A minibinder against an Oceanobacillus MerR family regulator

The starting design was an 82-residue minibinder with three helices, which lay against its target using the first two helices and the loop at its N-terminus. The target was a MerR family transcriptional regulator from Oceanobacillus, and the sequence used may represent a single domain of it. All structures and binding outcomes described here were computed rather than measured.

Target sequence: MKTLYLISLYGLCQIINVPLGTVKKWIDEYDTYIPKTKINGVTYFELEAIDVLKFIKIYTEEKLEKIKIENMLANTTFVLTEEL

Starting binder sequence: NELEDVLTDEEMKEVKREYLEQFENLLENPDNEQIFNIAEQLANEFRSVLRSYFKRKGLPTSQAEEFYAYMRRLVEEARAQQ

A model of the two together, with the target as the first chain:
């Protein structure tokens, strides 16, 4: 049986070293690009979310507009099932 | 070159309460063994979050260990009810 590895919102914040309020904003703004699952009504995040949020962090710090970051996310997959 | 707090003091108080509620919800209706493994993993993760917070404040990490011990007891109690 595959072991599901999940990260809480608070663990994400610590891993990427970004304030909670900022991470909450990004998760709301980029919802469809951030892999997550719900268990008993609680949202947890898959490991790929770390890479997605680091990407968002980098380009937000470079002052790219949201629409540009979204286009890049749509064309730059972080899917763990791709092993190229 | 200033490191910004990931969690403020005000946020940490609310986060502990919210995390515990979420943790209890996770354990409420466990329908397979993986739920308990996930809960133990998350408890370890939150222990690290708390340890980092207390270290940054120059405080002992004993509160992180106490909270972690409590979370581990919740997992044990949930397993016993299965």
């Amino acid at each position: 049986m595959k072991t599901l590895y999940l990260i809480s919102l608070y663990g994400l914040c610590q891993i990427i070293n970004v304030p909670l309020g900022t991470v909450k904003k990004w998760i709301d703004e980029y919802d469809t690009y951030i892999p997550k699952t719900k268990i008993n009504g609680v949202t947890y995040f898959e490991l790929e979310a770390i890479d997605v949020l680091k990407f968002i962090k980098i380009y937000t710090e470079e002052k790219l507009e949201k629409i540009k970051i979204e286009n890049m996310l749509a064309n730059t997959t972080f899917v763990l099932t791709e092993e190229l | 070159n200033e490191l910004e707090d990931v969690l403020t003091d005000e946020e940490m108080k609310e986060v502990k309460r919210e995390y515990l509620e979420q943790f209890e919800n996770l354990l409420e209706n466990p329908d397979n063994e993986q739920i308990f493994n996930i809960a133990e993993q998350l408890a370890n993760e939150f222990r690290s979050v708390l340890r980092s917070y207390f270290k940054r404040k120059g405080l002992p990490t004993s509160q992180a260990e106490e909270f972690y011990a409590y979370m581990r007891r919740l997992v044990e109690e949930a397993r016993a009810q299965q």

In the binder's N-terminal loop, E4 rested on target P19, while V6 packed against target C13 and N17 and made a main-chain hydrogen bond with the backbone of target L20. Binder L7 and E11 both leaned on that same leucine. Along the first helix, V15, E18 and Y19 gathered around target Y10, with E18 hydrogen bonded to it. Farther on, binder Q22 met target V42, binder L26 lay against target I39 and Y44, and the backbone of binder N25 and L26 bonded to target N40.

On the second helix, I38, Q41, L42 and E45 followed the target from Y5 to S8, with Q41 and E45 bonding to its backbone. Binder F46 reached target Y10, and binder S48 and V49 engaged target Q14. This design was the first reference, meaning the best design so far, from which each mutant was made and against which it was judged.

The calculations indicated that D5W strongly disfavored complex formation. The aspartate, in the binder's N-terminal loop, had only grazed target P19, yet with tryptophan there the binder could not be placed reliably. So slight a contact does not explain the result, although the loop may have needed the aspartate's charge or small size.

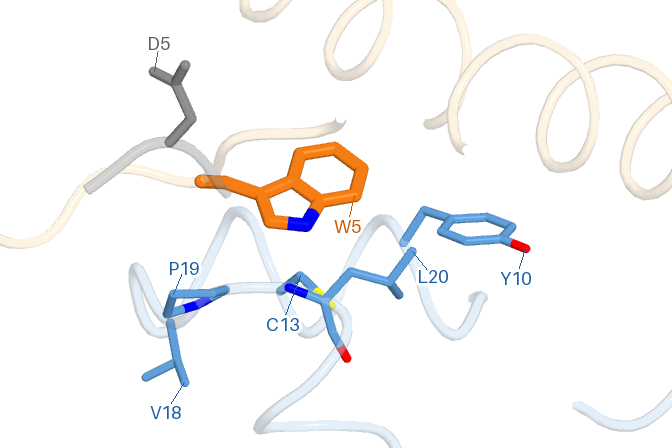
The D5W site, with the old side chain in gray, the new one in orange, and target Y10, C13, V18, P19 and L20 in blue. Only one of the repeated predictions is pictured each time, with dashes for its possible hydrogen bonds; the text goes by what most predictions agree on, which may be fewer bonds.

In the model, E11K left the binder far worse at binding. The glutamate had rested on target L20 from the first helix, and the lysine mutant had no well-defined position on the target. Lysine also has an aliphatic stem to offer a leucine, so the charge reversal seemed a likelier cause than lost packing.

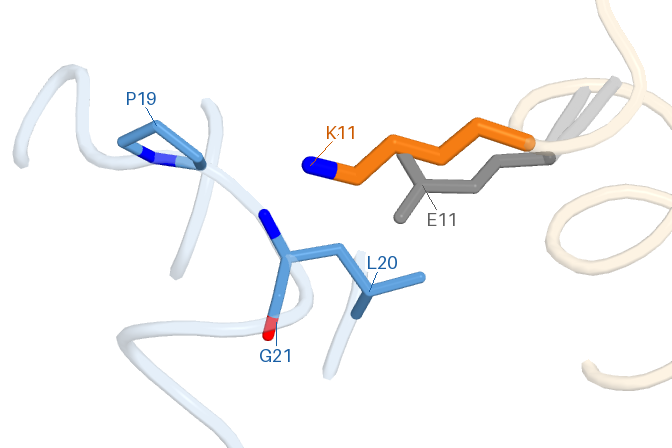
E11K laid onto the earlier design's pose, near target P19, L20 and G21.

The V15A mutant was predicted to bind more strongly and became the reference. Alanine still packed against target Y10 from the first helix, as valine had. Binder L7 now reached Y10 too and binder Y19 gained contact with target S8, although binder L26 lost target Y44. Removing the valine's branches probably let the neighboring residues settle around the tyrosine, and alanine also suits a helix better.

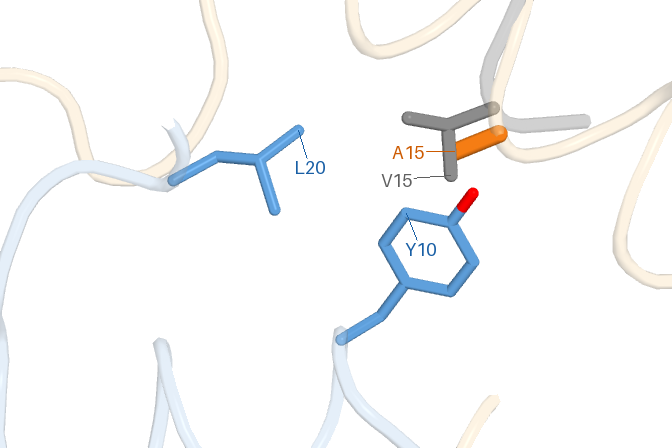
V15A beside target Y10 and L20.

The computed effect of L7F on binding was about neutral, and leucine was kept. This loop residue had lain against target Y10 and L20, and phenylalanine preserved those contacts while extending to target C13. There was apparently room for a ring, but little to gain from it.

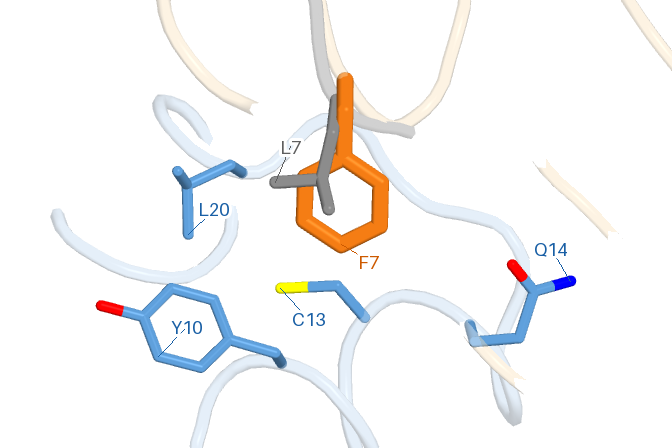
L7F among target Y10, C13, Q14 and L20.

According to the calculations, A15F made complex formation much less favorable. Where alanine had fitted against target Y10, phenylalanine gave no trustworthy bound arrangement. Aromatic rings can pack well together, but the helix probably ran too close to the tyrosine to admit another ring.

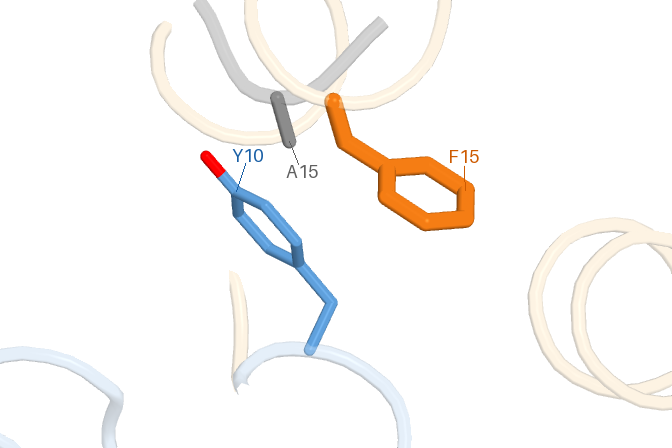
A15F next to target Y10.

A15L appeared in the model to leave the binder much poorer at binding. The alanine's contact with target Y10 again gave way to an uncertain placement. Leucine is both hydrophobic and comfortable in a helix, so its result pointed to size as the limit here: alanine fared best, valine was tolerated, and leucine and phenylalanine were not.

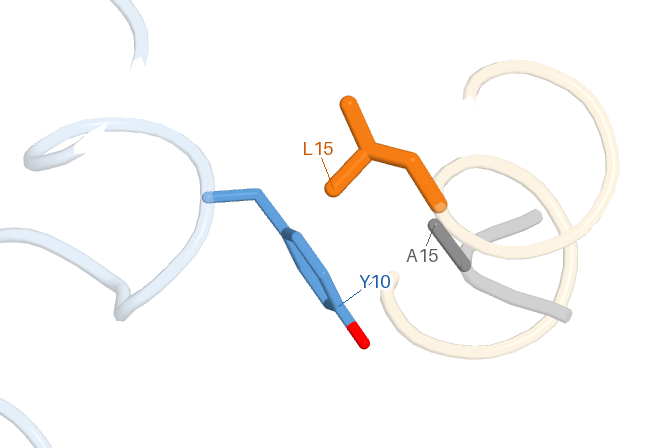
A15L next to target Y10.

The E11R mutant was expected to bind far more weakly than the reference. Glutamate had packed against target L20, whereas arginine, like lysine, left the complex poorly defined. Similar results from two differently shaped cations suggested that charge mattered, although no salt bridge from E11 to the target was seen that would explain it.

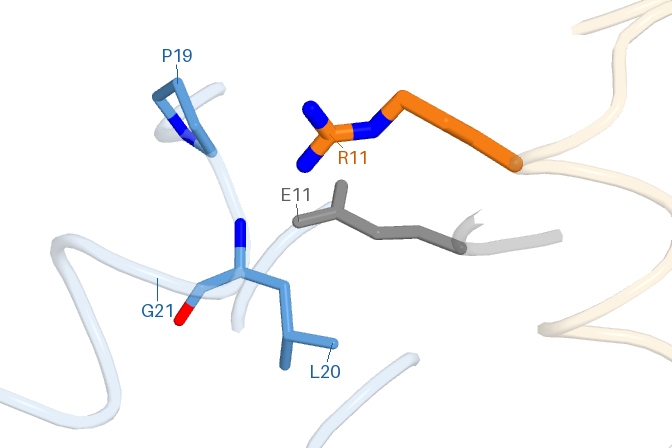
E11R near target P19, L20 and G21.

I38V had essentially no effect on predicted binding and was not carried forward. Isoleucine in the second helix had covered target L6, and valine held that contact while also meeting target L4. Either branched hydrophobic side chain seemed adequate for this patch of leucines.

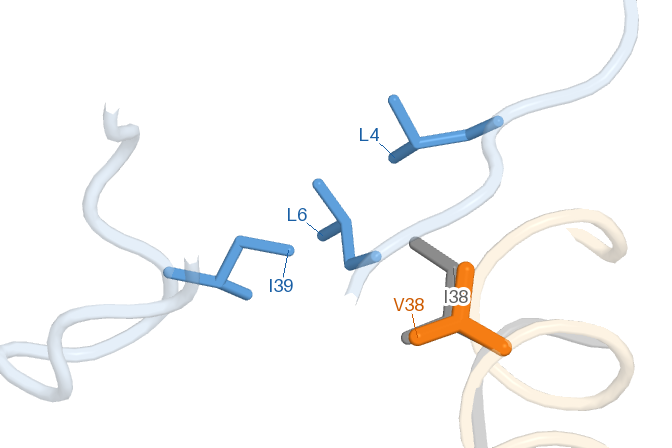
I38V with target L4, L6 and I39.

The calculations showed L42F strongly disfavoring the complex. Leucine in the second helix had packed against target I7 and Y44, and phenylalanine kept both and added target L6, while binder L7 lost its contact with target Y10. The larger, stiffer ring may have shifted the way the binder sat, so that wider local contact came with a poorer fit overall.

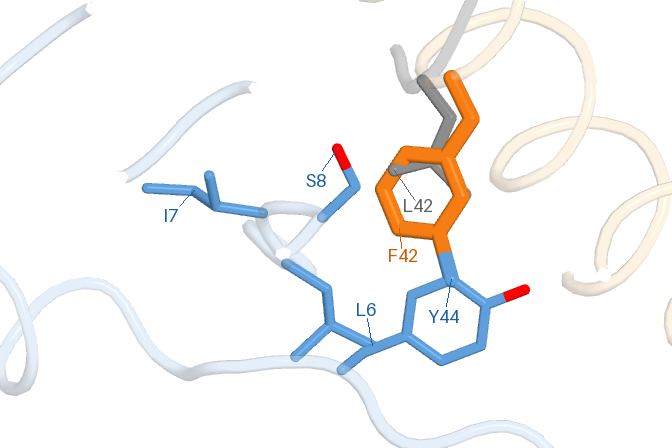
L42F with target L6, I7, S8 and Y44.

In the model, Q22M made the binder better at binding, and it joined V15A in the reference. Glutamine had touched target V42 from the first helix, whereas methionine spread across target S8, V42 and Y44. Binder E18 also packed onto target Y10 and binder L26 regained target Y44, though binder F46 lost touch with target Y10. A flexible, nonpolar side chain probably suited this largely hydrophobic surface better than an amide, which is costly to bury without a hydrogen-bond partner.

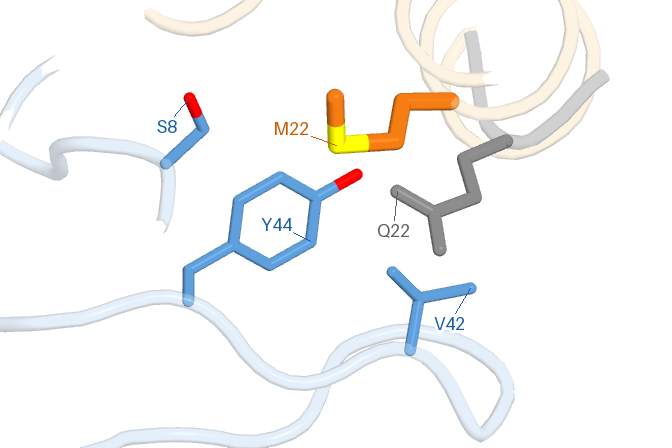
Q22M with target S8, V42 and Y44.

The L26I mutant was predicted to bind on par with the reference, so leucine stayed. It had contacted target I39 and Y44 from late in the first helix, and isoleucine retained only I39. The contact from this position to target Y44 seemed dispensable, consistent with its earlier loss in V15A.

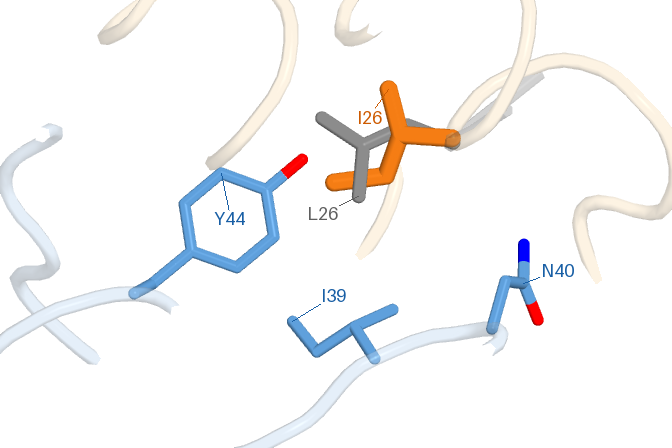
L26I near target I39, N40 and Y44.

E11K, now made alongside V15A and Q22M, had a strongly unfavorable computed effect on binding. Glutamate still lay against target L20 in the reference, and with lysine the binder again lacked a dependable placement. The gains farther along the helix had evidently not made this position more tolerant.

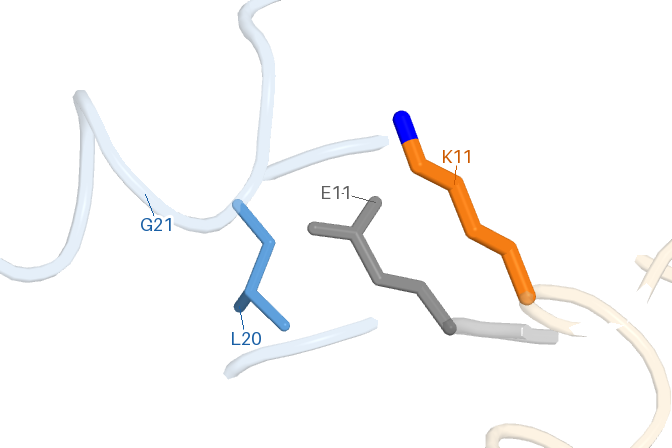
E11K beside target L20 and G21.

The calculations indicated that E18D, E33P and Q81A together favored complex formation, and all three passed into the reference. Aspartate kept the glutamate's hydrogen bond and packing with target Y10, using a shorter side chain. Binder positions 33 and 81, in the second and third helices, had no persistent target contact before or after. Elsewhere, binder Q41 gained a hydrogen bond to the backbone of target L4, and binder E45 stopped packing against target I7. The shorter acid may have been easier to hold in place, or proline may have steadied the start of the second helix, but no mutant separated these possibilities.

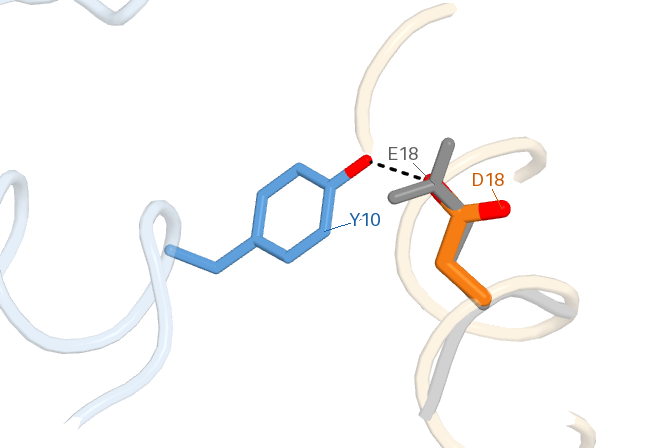
E18D beside target Y10.

Together, K13E, N44R and S62E left the modelled binder no better or worse at binding, and none was retained. The sites lay one in each helix, and none engaged the target consistently with either side chain. Binder Q34 gained a hydrogen bond to the backbone of target L4 without evident benefit. These charge changes away from the interface seemed to be tolerated, at least as a set.

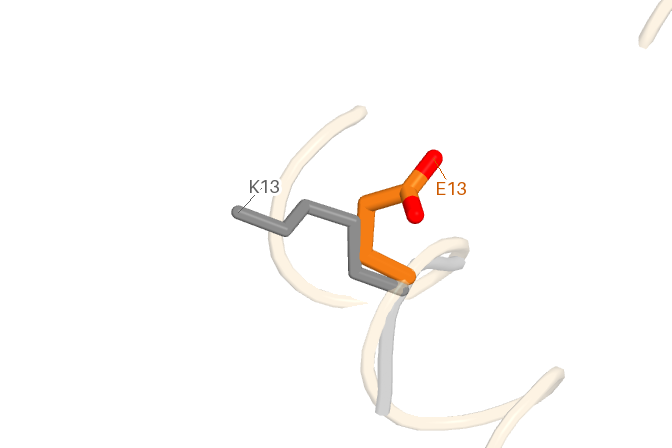
The binder's K13E site, with no target residue near enough to be drawn.

The mutant combining E2Q, A15K and Y19F was expected to bind much more weakly than the reference. Binder E2 had only brushed target N17, binder A15 had sat against target Y10, and binder Y19 had packed on that tyrosine while hydrogen bonding to target S8. The mutant could not be positioned with any certainty. Crowding by lysine would fit the other results at position 15, but Y19F also removed a hydroxyl and E2Q a negative charge, so the loss could not be assigned to one mutation.

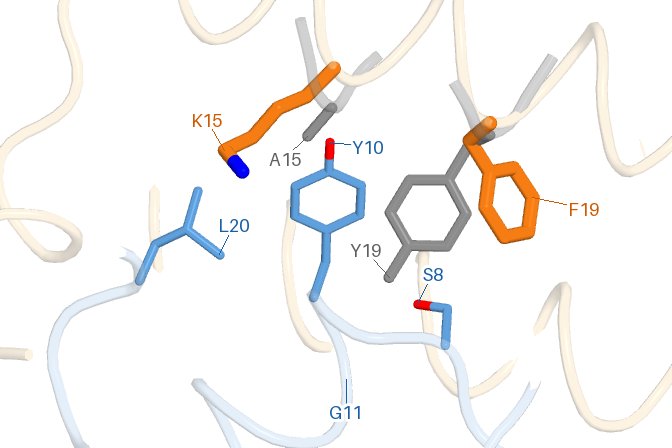
Y19F and A15K laid onto the earlier design's pose, with target S8, Y10, G11 and L20.

The predicted effect of V6P on binding was negligible, and valine remained. In the loop, valine had packed against target C13, N17 and V18, of which proline kept only C13. The backbone bond from binder V49 to target Q14 also disappeared. The main-chain hydrogen bond with target L20 survived, however, and may have mattered more than the side-chain packing. Proline's rigidity could also have offset the lost contacts.

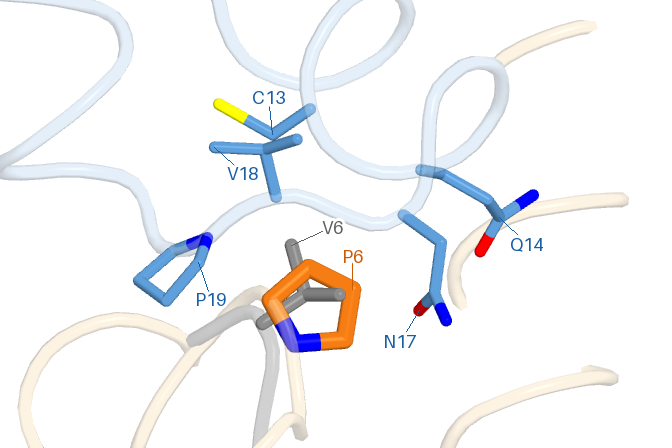
V6P with target C13, Q14, N17, V18 and P19.

By the calculations, S52D was neutral toward complex formation, and it was not adopted. Serine and aspartate alike only skimmed target Q14 from the second helix. The binder's backbone hydrogen bond to that glutamine moved from V49 to S48, which looked like an even exchange at the rim of the interface.

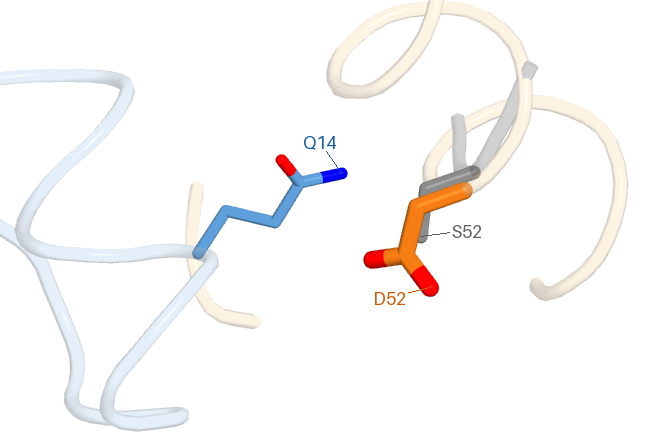
S52D near target Q14.

In the model, N37Q left binding about where it was, and the reference was unchanged. Asparagine in the second helix had made no lasting target contact, and the longer glutamine just reached target T3. The backbone bond from binder V49 to target Q14 was again lost without apparent cost, suggesting that it contributed little.

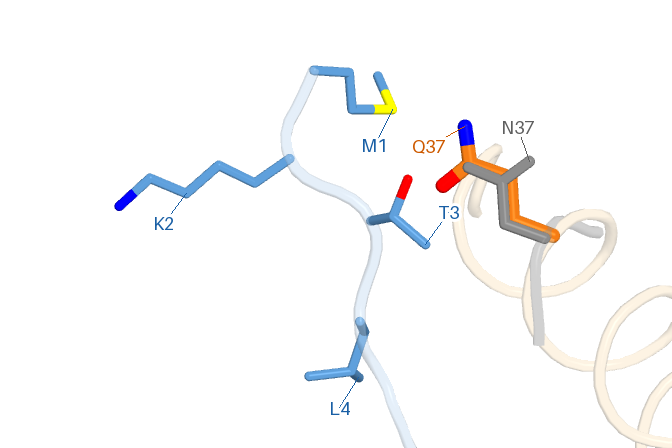
N37Q near target M1, K2, T3 and L4.

The best design overall carried V15A, E18D, Q22M, E33P and Q81A. It was predicted to bind far better than the starting design, and its interface was modelled with confidence.

Final binder sequence: NELEDVLTDEEMKEAKRDYLEMFENLLENPDNPQIFNIAEQLANEFRSVLRSYFKRKGLPTSQAEEFYAYMRRLVEEARAAQ

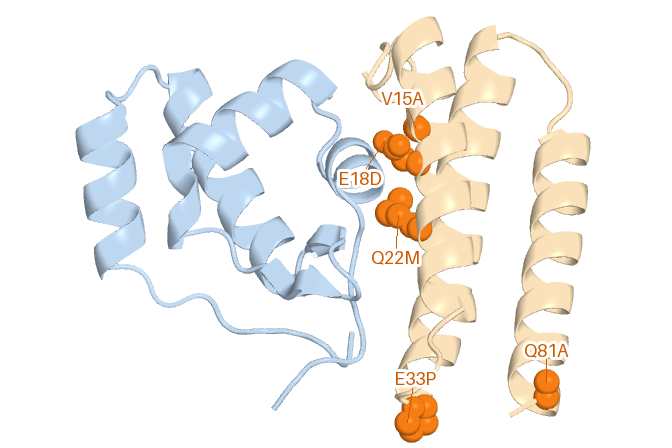
The final complex, with the target in pale blue, the binder in pale orange, and the side chains that differ from the start as orange spheres.

Taken together, the predictions favored a binder that fitted closely around target Y10. That meant a small residue, alanine, at binder position 15, supported by a hydrophobic residue at 7, a hydrogen-bonding acid at 18 and tyrosine at 19. Over target V42 and Y44, they preferred flexible, nonpolar methionine to glutamine at binder position 22. At target L20, the favored designs kept glutamate at binder position 11 and a main-chain hydrogen bond from position 6. Moderately sized aliphatic residues served at binder positions 26, 38 and 42. The best design also had hydrogen bonds from binder N25 to target N40, from binder Q41 to the backbone of target L4 and L6, from binder E45 to target S8 and G11, and from binder S48 to target Q14, although no mutant tested those positions.

The changes to avoid, on these predictions, were a large side chain at binder position 15, a positive charge at 11, tryptophan at 5 and phenylalanine at 42. Reaching more of the target was not enough in itself, and the models appeared to reward side chains that matched both the chemistry of the surface and the room available.